# A nanobody against a Tse2 toxin domain

The surface in question is a patch of helices and strands, where aromatic and aliphatic side chains lie among threonines and lysines. It belongs to a Tse2 ADP-ribosyltransferase toxin domain-containing protein from Microbulbifer.

Target sequence: MSGNELYITYEELLKLEGFSSSSTGMIQAQGIDTMYLDDIQVIIANAKGVQALDREAINKLPLTGWVCRFPASMHPPHGLKLVRTDDHHFTIAPTRNMSLRKFETLVKELTVSAITIFKKQGRAV

Starting nanobody: QVQLQESGGGLVQPGGSLRLSCAASGSISNVSRSGWYRQTPGNQRELVATISVFGIKKYADSLKGRFTISRENAENTVYLQMNSLKPEDTAIYYCKYETALQEDDNENYWGQGTQVTVSS

The predicted pose of the binder on its target:
Amino acid sequence: MSGNELYITYEELLKLEGFSSSSTGMIQAQGIDTMYLDDIQVIIANAKGVQALDREAINKLPLTGWVCRFPASMHPPHGLKLVRTDDHHFTIAPTRNMSLRKFETLVKELTVSAITIFKKQGRAV
Amino acid sequence: QVQLQESGGGLVQPGGSLRLSCAASGSISNVSRSGWYRQTPGNQRELVATISVFGIKKYADSLKGRFTISRENAENTVYLQMNSLKPEDTAIYYCKYETALQEDDNENYWGQGTQVTVSS
Repeated sequence: MSGNELYITYEELLKLEGFSSSSTGMIQAQGIDTMYLDDIQVIIANAKGVQALDREAINKLPLTGWVCRFPASMHPPHGLKLVRTDDHHFTIAPTRNMSLRKFETLVKELTVSAITIFKKQGRAV
Repeated sequence: QVQLQESGGGLVQPGGSLRLSCAASGSISNVSRSGWYRQTPGNQRELVATISVFGIKKYADSLKGRFTISRENAENTVYLQMNSLKPEDTAIYYCKYETALQEDDNENYWGQGTQVTVSS
């Protein structure tokens, strides 16, 4: 557990949808490693995935957009794990290789556990 | 002033269907989650279904896939399609809109409720 509340931006969630839209590799370089097994895109379980931020990191983020806030007691559903990448950044990653669609579904189900969904205002607001 | 208005309730026979609608009067922004709750006399309101701004749906465990929540984004209208209705579904159904201007500042708007009665 992180010991802190975590934040996931909607922009991070949208990146998963972009991976599912094309047979080309153009989108694959967005911090998630995938491969094709037959015509199915598979996310590689290598501790990369959807970025999550603590309060300090989200407060410094200049973007305007929707954000999910999760309690410090949050634990990912079966199939996902939380990996700390530095003091203020985390990754929601698959525990094993799986289809990108399944990974997206699990991450979206995680948003159901959000305490709050709010619209963050950037510094230029 | 924003007011929520439910419609579509009424009396129906077991096995029947109803579609509830909830529309906001006036301008409402930053709706992060919308949903339906129901209440029987002497009990607390219970969750029926929610839909987030992301389109993610949640249902009470007891519904067995009989109900479907949906949203019309252009008019901030949320719907509840109720199929295979049972007498135990008899309740007042309330819509709720959640807004969040800041992570610690939540406001909830409730409708007046619409009666659903399932009886032979």

Residues are numbered sequentially along each chain, not by an antibody scheme. All structures and outcomes here come from computed predictions, not from binding measurements. Each mutant is made from the best design so far and compared with it.

## The three CDR loops

Q: The starting binder has no reliable pose, so the partners of its Phe54 (CDR2) and Leu101 (CDR3) are unknown. Does F54R/L101K make it less effective at binding?

A: Yes, it is predicted to be less effective, and its pose is also uncertain. Trading two hydrophobic side chains for positive charges may remove useful packing surface, but neither mutation can be singled out.

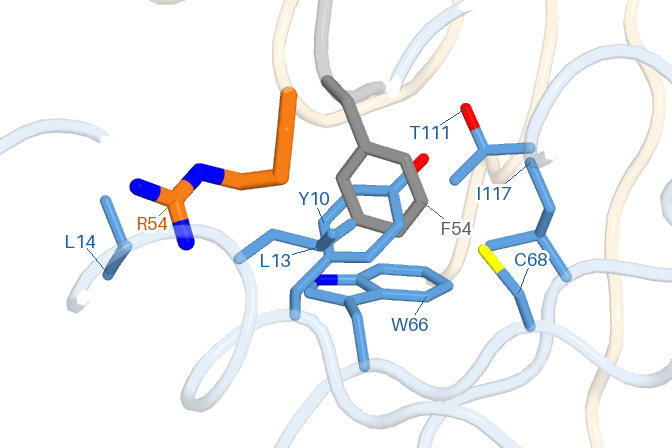
F54R near target Tyr10, Leu13, Trp66 and Cys68, with the old side chain gray, the new one orange and target residues blue. Dashes in these pictures mark polar contacts in a single prediction; only those that persist from model to model count as bonds in the text.

Q: Binder Ser32, in CDR1, has no established contacts either. Any binding benefit from S32D?

A: None; it is a predicted liability. The mutant has no dependable pose, so contacts cannot say why the negative charge is unwelcome.

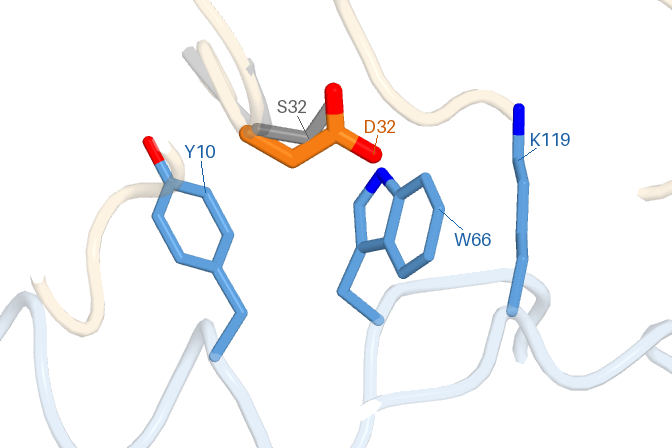
S32D with target Tyr10, Trp66 and Lys119, the old binder laid onto the new pose.

Q: If you tried S32Y at that same unplaced serine, what would you anticipate for binding?

A: A predicted decline. The binder's placement stays unresolved, though tyrosine may simply be too large here.

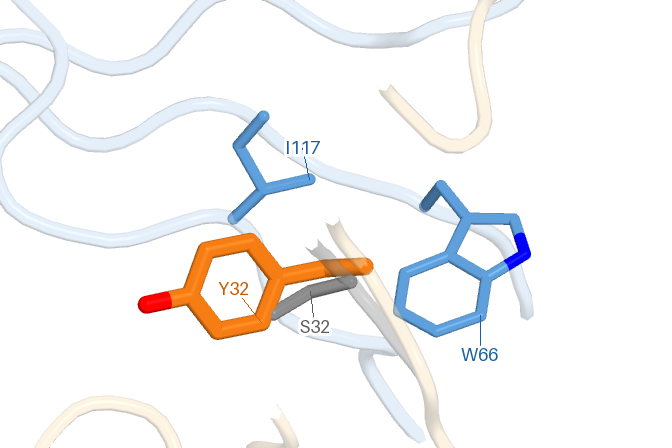
S32Y with target Trp66 and Ile117.

Q: Binder Asn106, in CDR3, also has no known partner. Would N106R likely compromise the hold on the target?

A: Unlikely; the modelled hold stays about the same. No trustworthy pose emerges, and the starting design is kept.

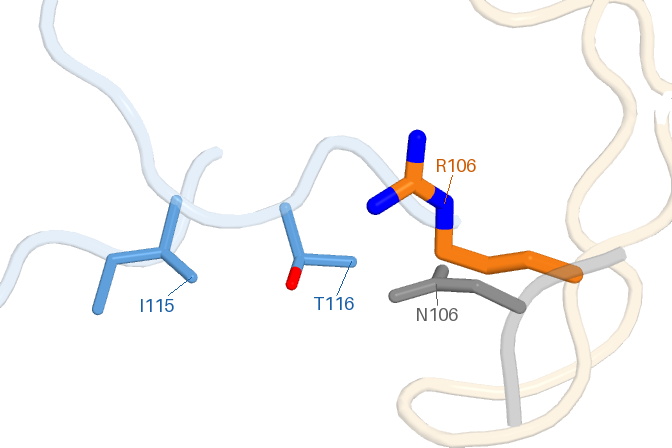
N106R with target Ile115 and Thr116.

## CDR1, CDR3 and the target's C-terminal strand

Q: Does A100S, at a CDR3 alanine with no assigned contacts, render the binder less effective?

A: No, the prediction is more effective, and this becomes the best design so far. The binder now has a credible pose, with Ser100 resting against target Phe118. The hydroxyl may favor a suitable loop shape, though that contact alone does not explain the gain.

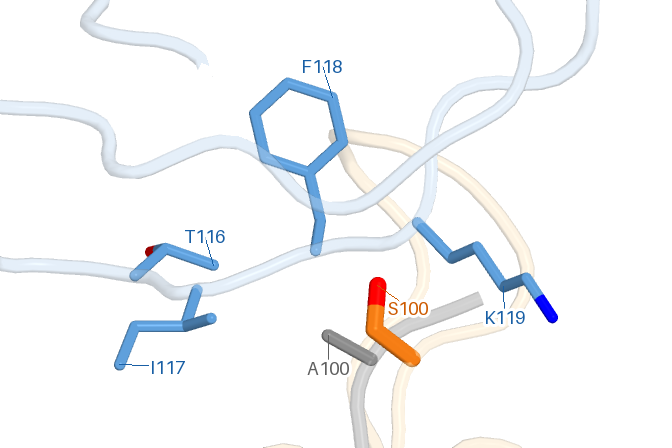
A100S beside target Thr116, Ile117, Phe118 and Lys119.

Q: Binder Ser32 now lies against target Trp66 and Ile117 and hydrogen-bonds to the Ile117 backbone. Does binding gain anything from S32A?

A: No predicted benefit, no harm. Alanine keeps both packing contacts without the hydrogen bond, suggesting that a small side chain matters more than the hydroxyl. Serine stays for now.

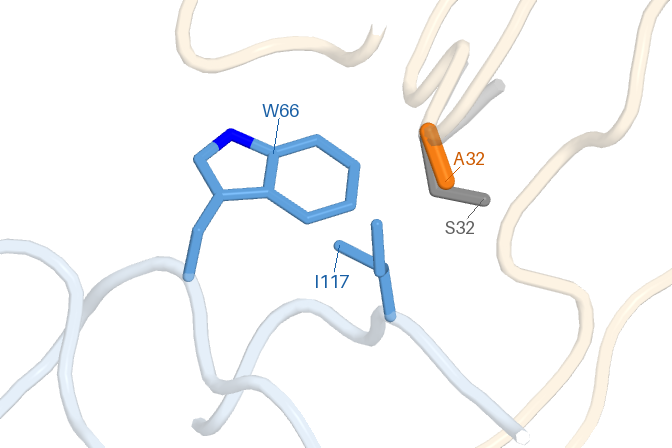
S32A with target Trp66 and Ile117.

Q: In CDR1, Asn30 grazes target Trp66 and Lys119, while Arg33 hydrogen-bonds to the backbone of target Ile115. What would you expect from N30L/R33W?

A: A decline in predicted binding, and the pose becomes unreliable. Losing arginine's hydrogen bond or accommodating tryptophan's bulk could be responsible, but so could the leucine.

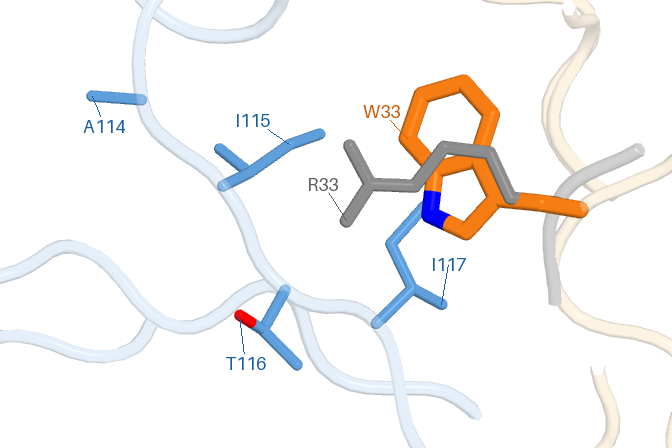
R33W along target Ala114, Ile115, Thr116 and Ile117.

Q: Ser52, in CDR2, brushes target Ile117. Glu103, in CDR3, forms a salt bridge with target Arg55 and leans on Phe118. Would S52P/E103Y loosen the binder's hold?

A: Probably not; the computed hold is about the same, and the pair is not kept. Pro52 still brushes Ile117, Tyr103 packs against target Phe118 and Lys120, and binder Ile56 gains contact with target Val112. The added packing may offset the lost salt bridge.

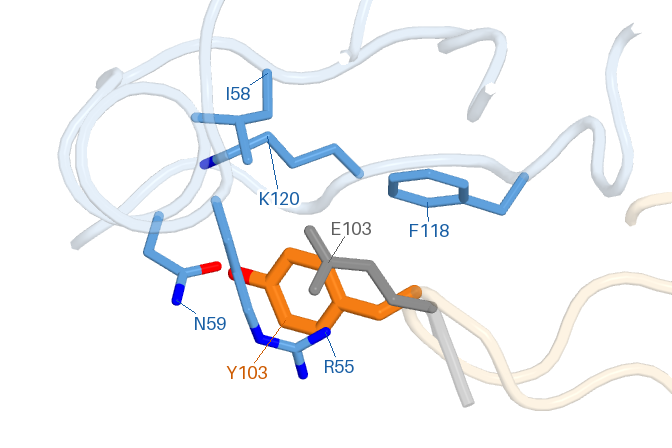
E103Y with target Arg55, Phe118 and Lys120.

Q: Binder Ser32 contacts target Trp66 and Ile117, and Gln102, in CDR3, only skims target Phe118. Does S32L/Q102Y make binding less effective?

A: Yes, according to the prediction, and the binder no longer docks convincingly. Crowding by leucine would fit the earlier result with tyrosine at 32, but Q102Y may contribute too.

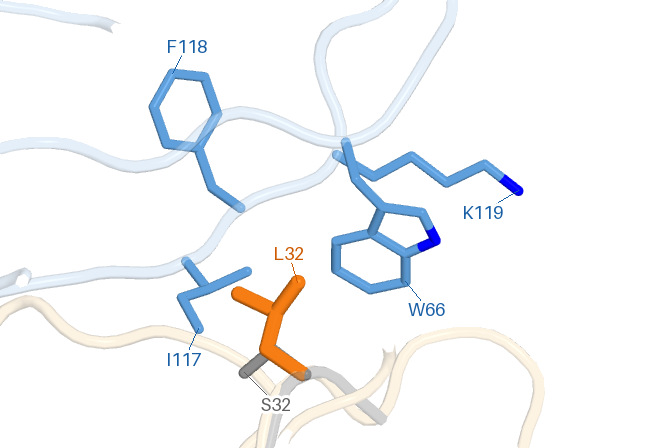
S32L with target Trp66, Ile117, Phe118 and Lys119, the variant laid onto the earlier design's pose.

Q: Binder Ser100 sits against target Phe118. Any benefit from S100D?

A: None. It is a large predicted liability, leaving no reliable pose. A carboxylate is costly to shield from water, and it probably fits poorly against an aromatic ring.

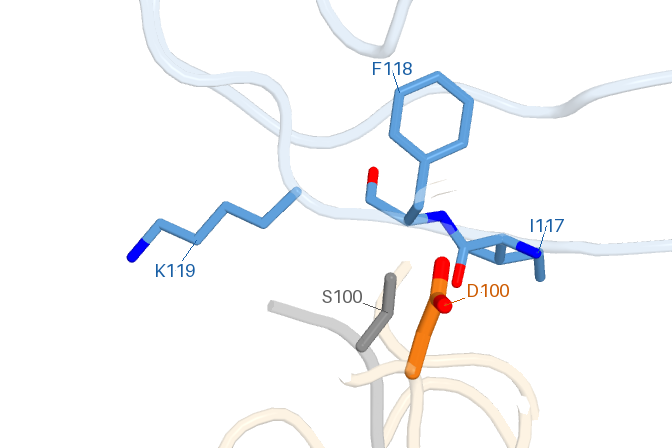
S100D beside target Ile117, Phe118 and Lys119.

Q: What would you anticipate from S32D in the Ser100 background, where binder Ser32 touches target Trp66 and hydrogen-bonds to the Ile117 backbone?

A: A steep predicted decline, with the pose lost. Aspartate would put a charge between hydrophobic side chains and, unlike serine, cannot normally donate a side-chain hydrogen bond. Since alanine is tolerated, charge and size are likelier causes than the missing bond.

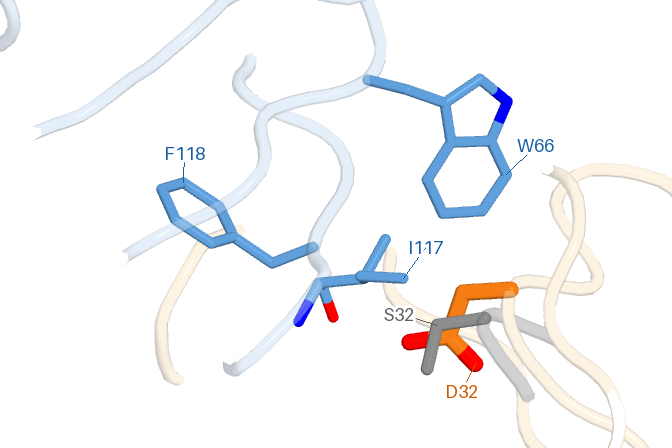
S32D with target Trp66, Ile117 and Phe118.

## CDR2, its neighboring loops and the target's helices

Q: Binder Ile56, in CDR2, packs against target Lys108. Would I56G likely compromise the hold?

A: Unlikely; the predicted hold tightens greatly, making this the best design so far. Gly56 only lightly touches target Lys108, Glu109, Thr111 and Val112, but its neighbors engage. Binder Ser52 hydrogen-bonds to Thr111, Thr50 packs against Val112, and Arg33 bonds to the Val112 backbone, while Ser32 gives up its bond to Ile117. Removing the side chain plausibly lets CDR2 settle closer to the helix, perhaps helped by glycine's backbone freedom.

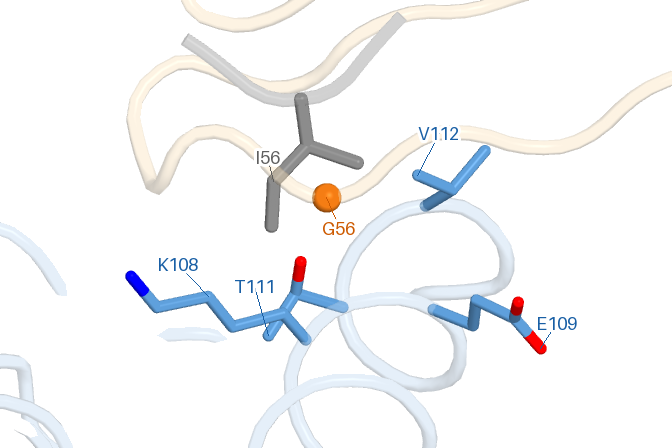
I56G against target Lys108, Glu109, Thr111 and Val112.

Q: Binder Gln102 makes only glancing contact with target Phe118. Does Q102G render the binder less effective?

A: No, it is predicted to be about equally effective, and glutamine stays. Gly102 grazes target Phe118 and Lys119, while binder Glu103 loses its packing with target Tyr7 and its backbone hydrogen bond to Thr116. These contacts appear to contribute little.

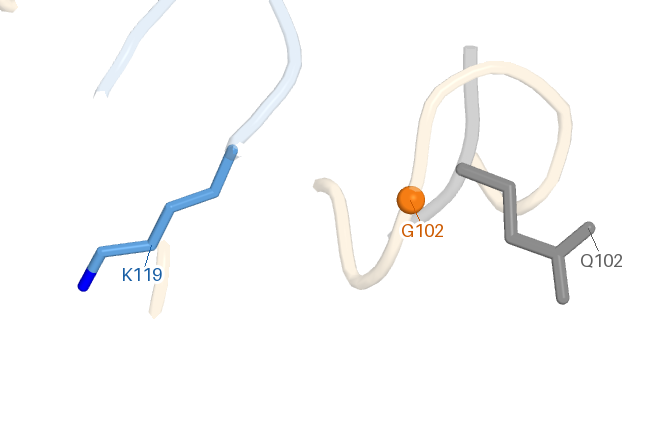
Q102G near target Lys119.

Q: Binder Ser32 rests on target Trp66 and Ile117, while Ser52 hydrogen-bonds to target Thr111 and packs against Val112. Any binding benefit from S32A/S52N?

A: Yes, a predicted benefit, and both mutations are carried forward. Ala32 keeps the same partners, while Asn52 retains the Thr111 bond and packs against Ile117 instead of Val112. Binder Phe54 gains contact with target Thr9, although Arg33 loses its bonds to the backbone of Val112, Ala114 and Ile115.

Asparagine's longer reach may help it span helix and strand. S32A alone was neutral earlier, but in a different background, so the credit stays with the pair.

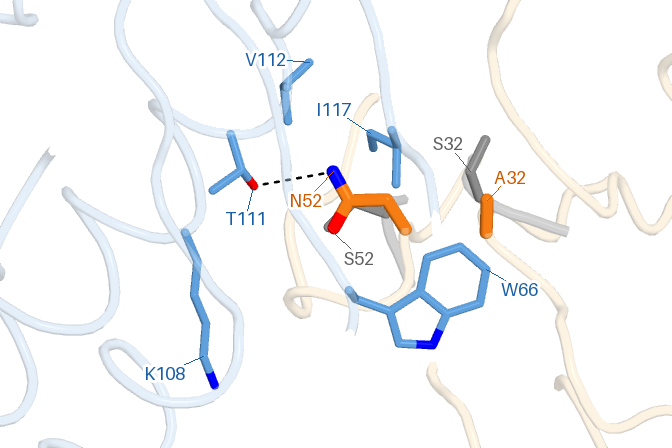
S52N and S32A with target Trp66, Thr111, Val112 and Ile117.

Q: Binder Gly56 lies lightly against target Lys108, Thr111 and Val112. If you tried G56Y, what would you anticipate?

A: A large predicted decline, so glycine stays. Tyr56 hydrogen-bonds to target Glu17 and packs against Lys108 and Thr111, and binder Arg33 regains its bond to the Ala114 backbone. However, binder Asn30 loses its bond to Lys119, Asn52 its bond to Thr111, and Phe54 its contact with Thr9. Like isoleucine, tyrosine probably keeps the loop from seating well, at a cost its own contacts cannot repay.

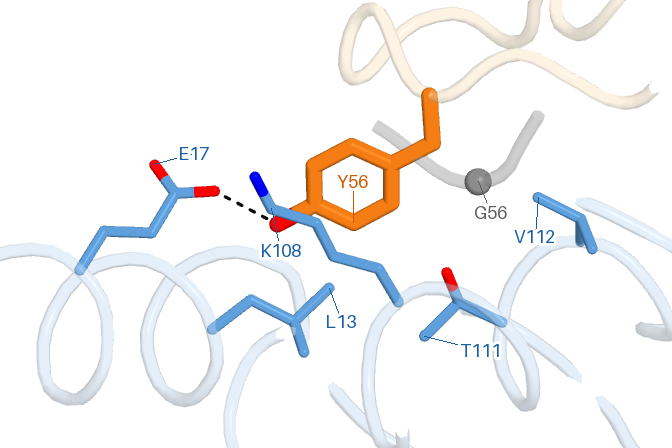
G56Y with target Leu13, Glu17, Lys108, Thr111 and Val112.

## The whole interface

The best design overall carries S32A/S52N/I56G/A100S. It is predicted to bind far better than the start, with moderate confidence in the modelled interface.

Final sequence: QVQLQESGGGLVQPGGSLRLSCAASGSISNVARSGWYRQTPGNQRELVATINVFGGKKYADSLKGRFTISRENAENTVYLQMNSLKPEDTAIYYCKYETSLQEDDNENYWGQGTQVTVSS

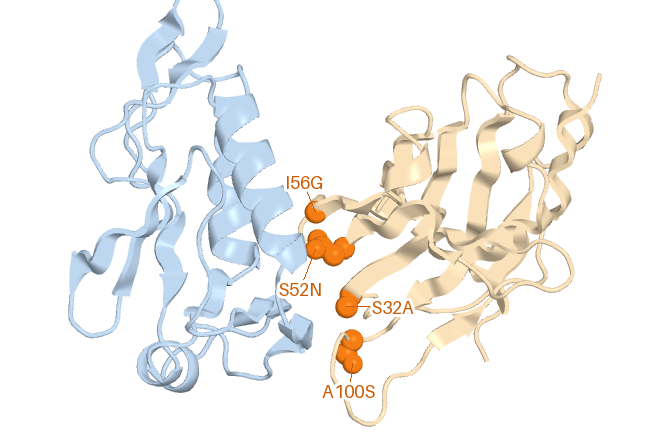
The final complex, with the target pale blue, the binder pale orange and the side chains that differ from the start shown as orange spheres.

## What this target wants from a binder

The predictions favor a binder that covers the hydrophobic surface around target Trp66 and Ile117. In the final model, binder Phe54 nestles among target Thr9, Tyr10, Leu13, Trp66, Val67, Cys68 and Thr111, with binder Val53 also against Trp66. Binder Leu101 packs against target Ile117 and pairs with it backbone to backbone. Hydrophobic side chains appear to suit these positions, though none was mutated alone.

Around that core, the predictions favor small residues: alanine or serine at binder position 32, glycine at 56, and serine at 100, even though Ser100 is not among the final model's main contacts. Polar side chains supply hydrogen bonds, from binder Asn52 to target Thr111 and from binder Asn30 to target Lys119, while binder Lys58 rests on target Val112. Positions 102, 103 and 106 seem more forgiving.

The predictions argue against aspartate at 32 or 100, bulky side chains at 32 or 56, and the combinations F54R/L101K and N30L/R33W. Above all, they favor side chains that let a whole loop sit close over ones that add contacts at their neighbors' expense.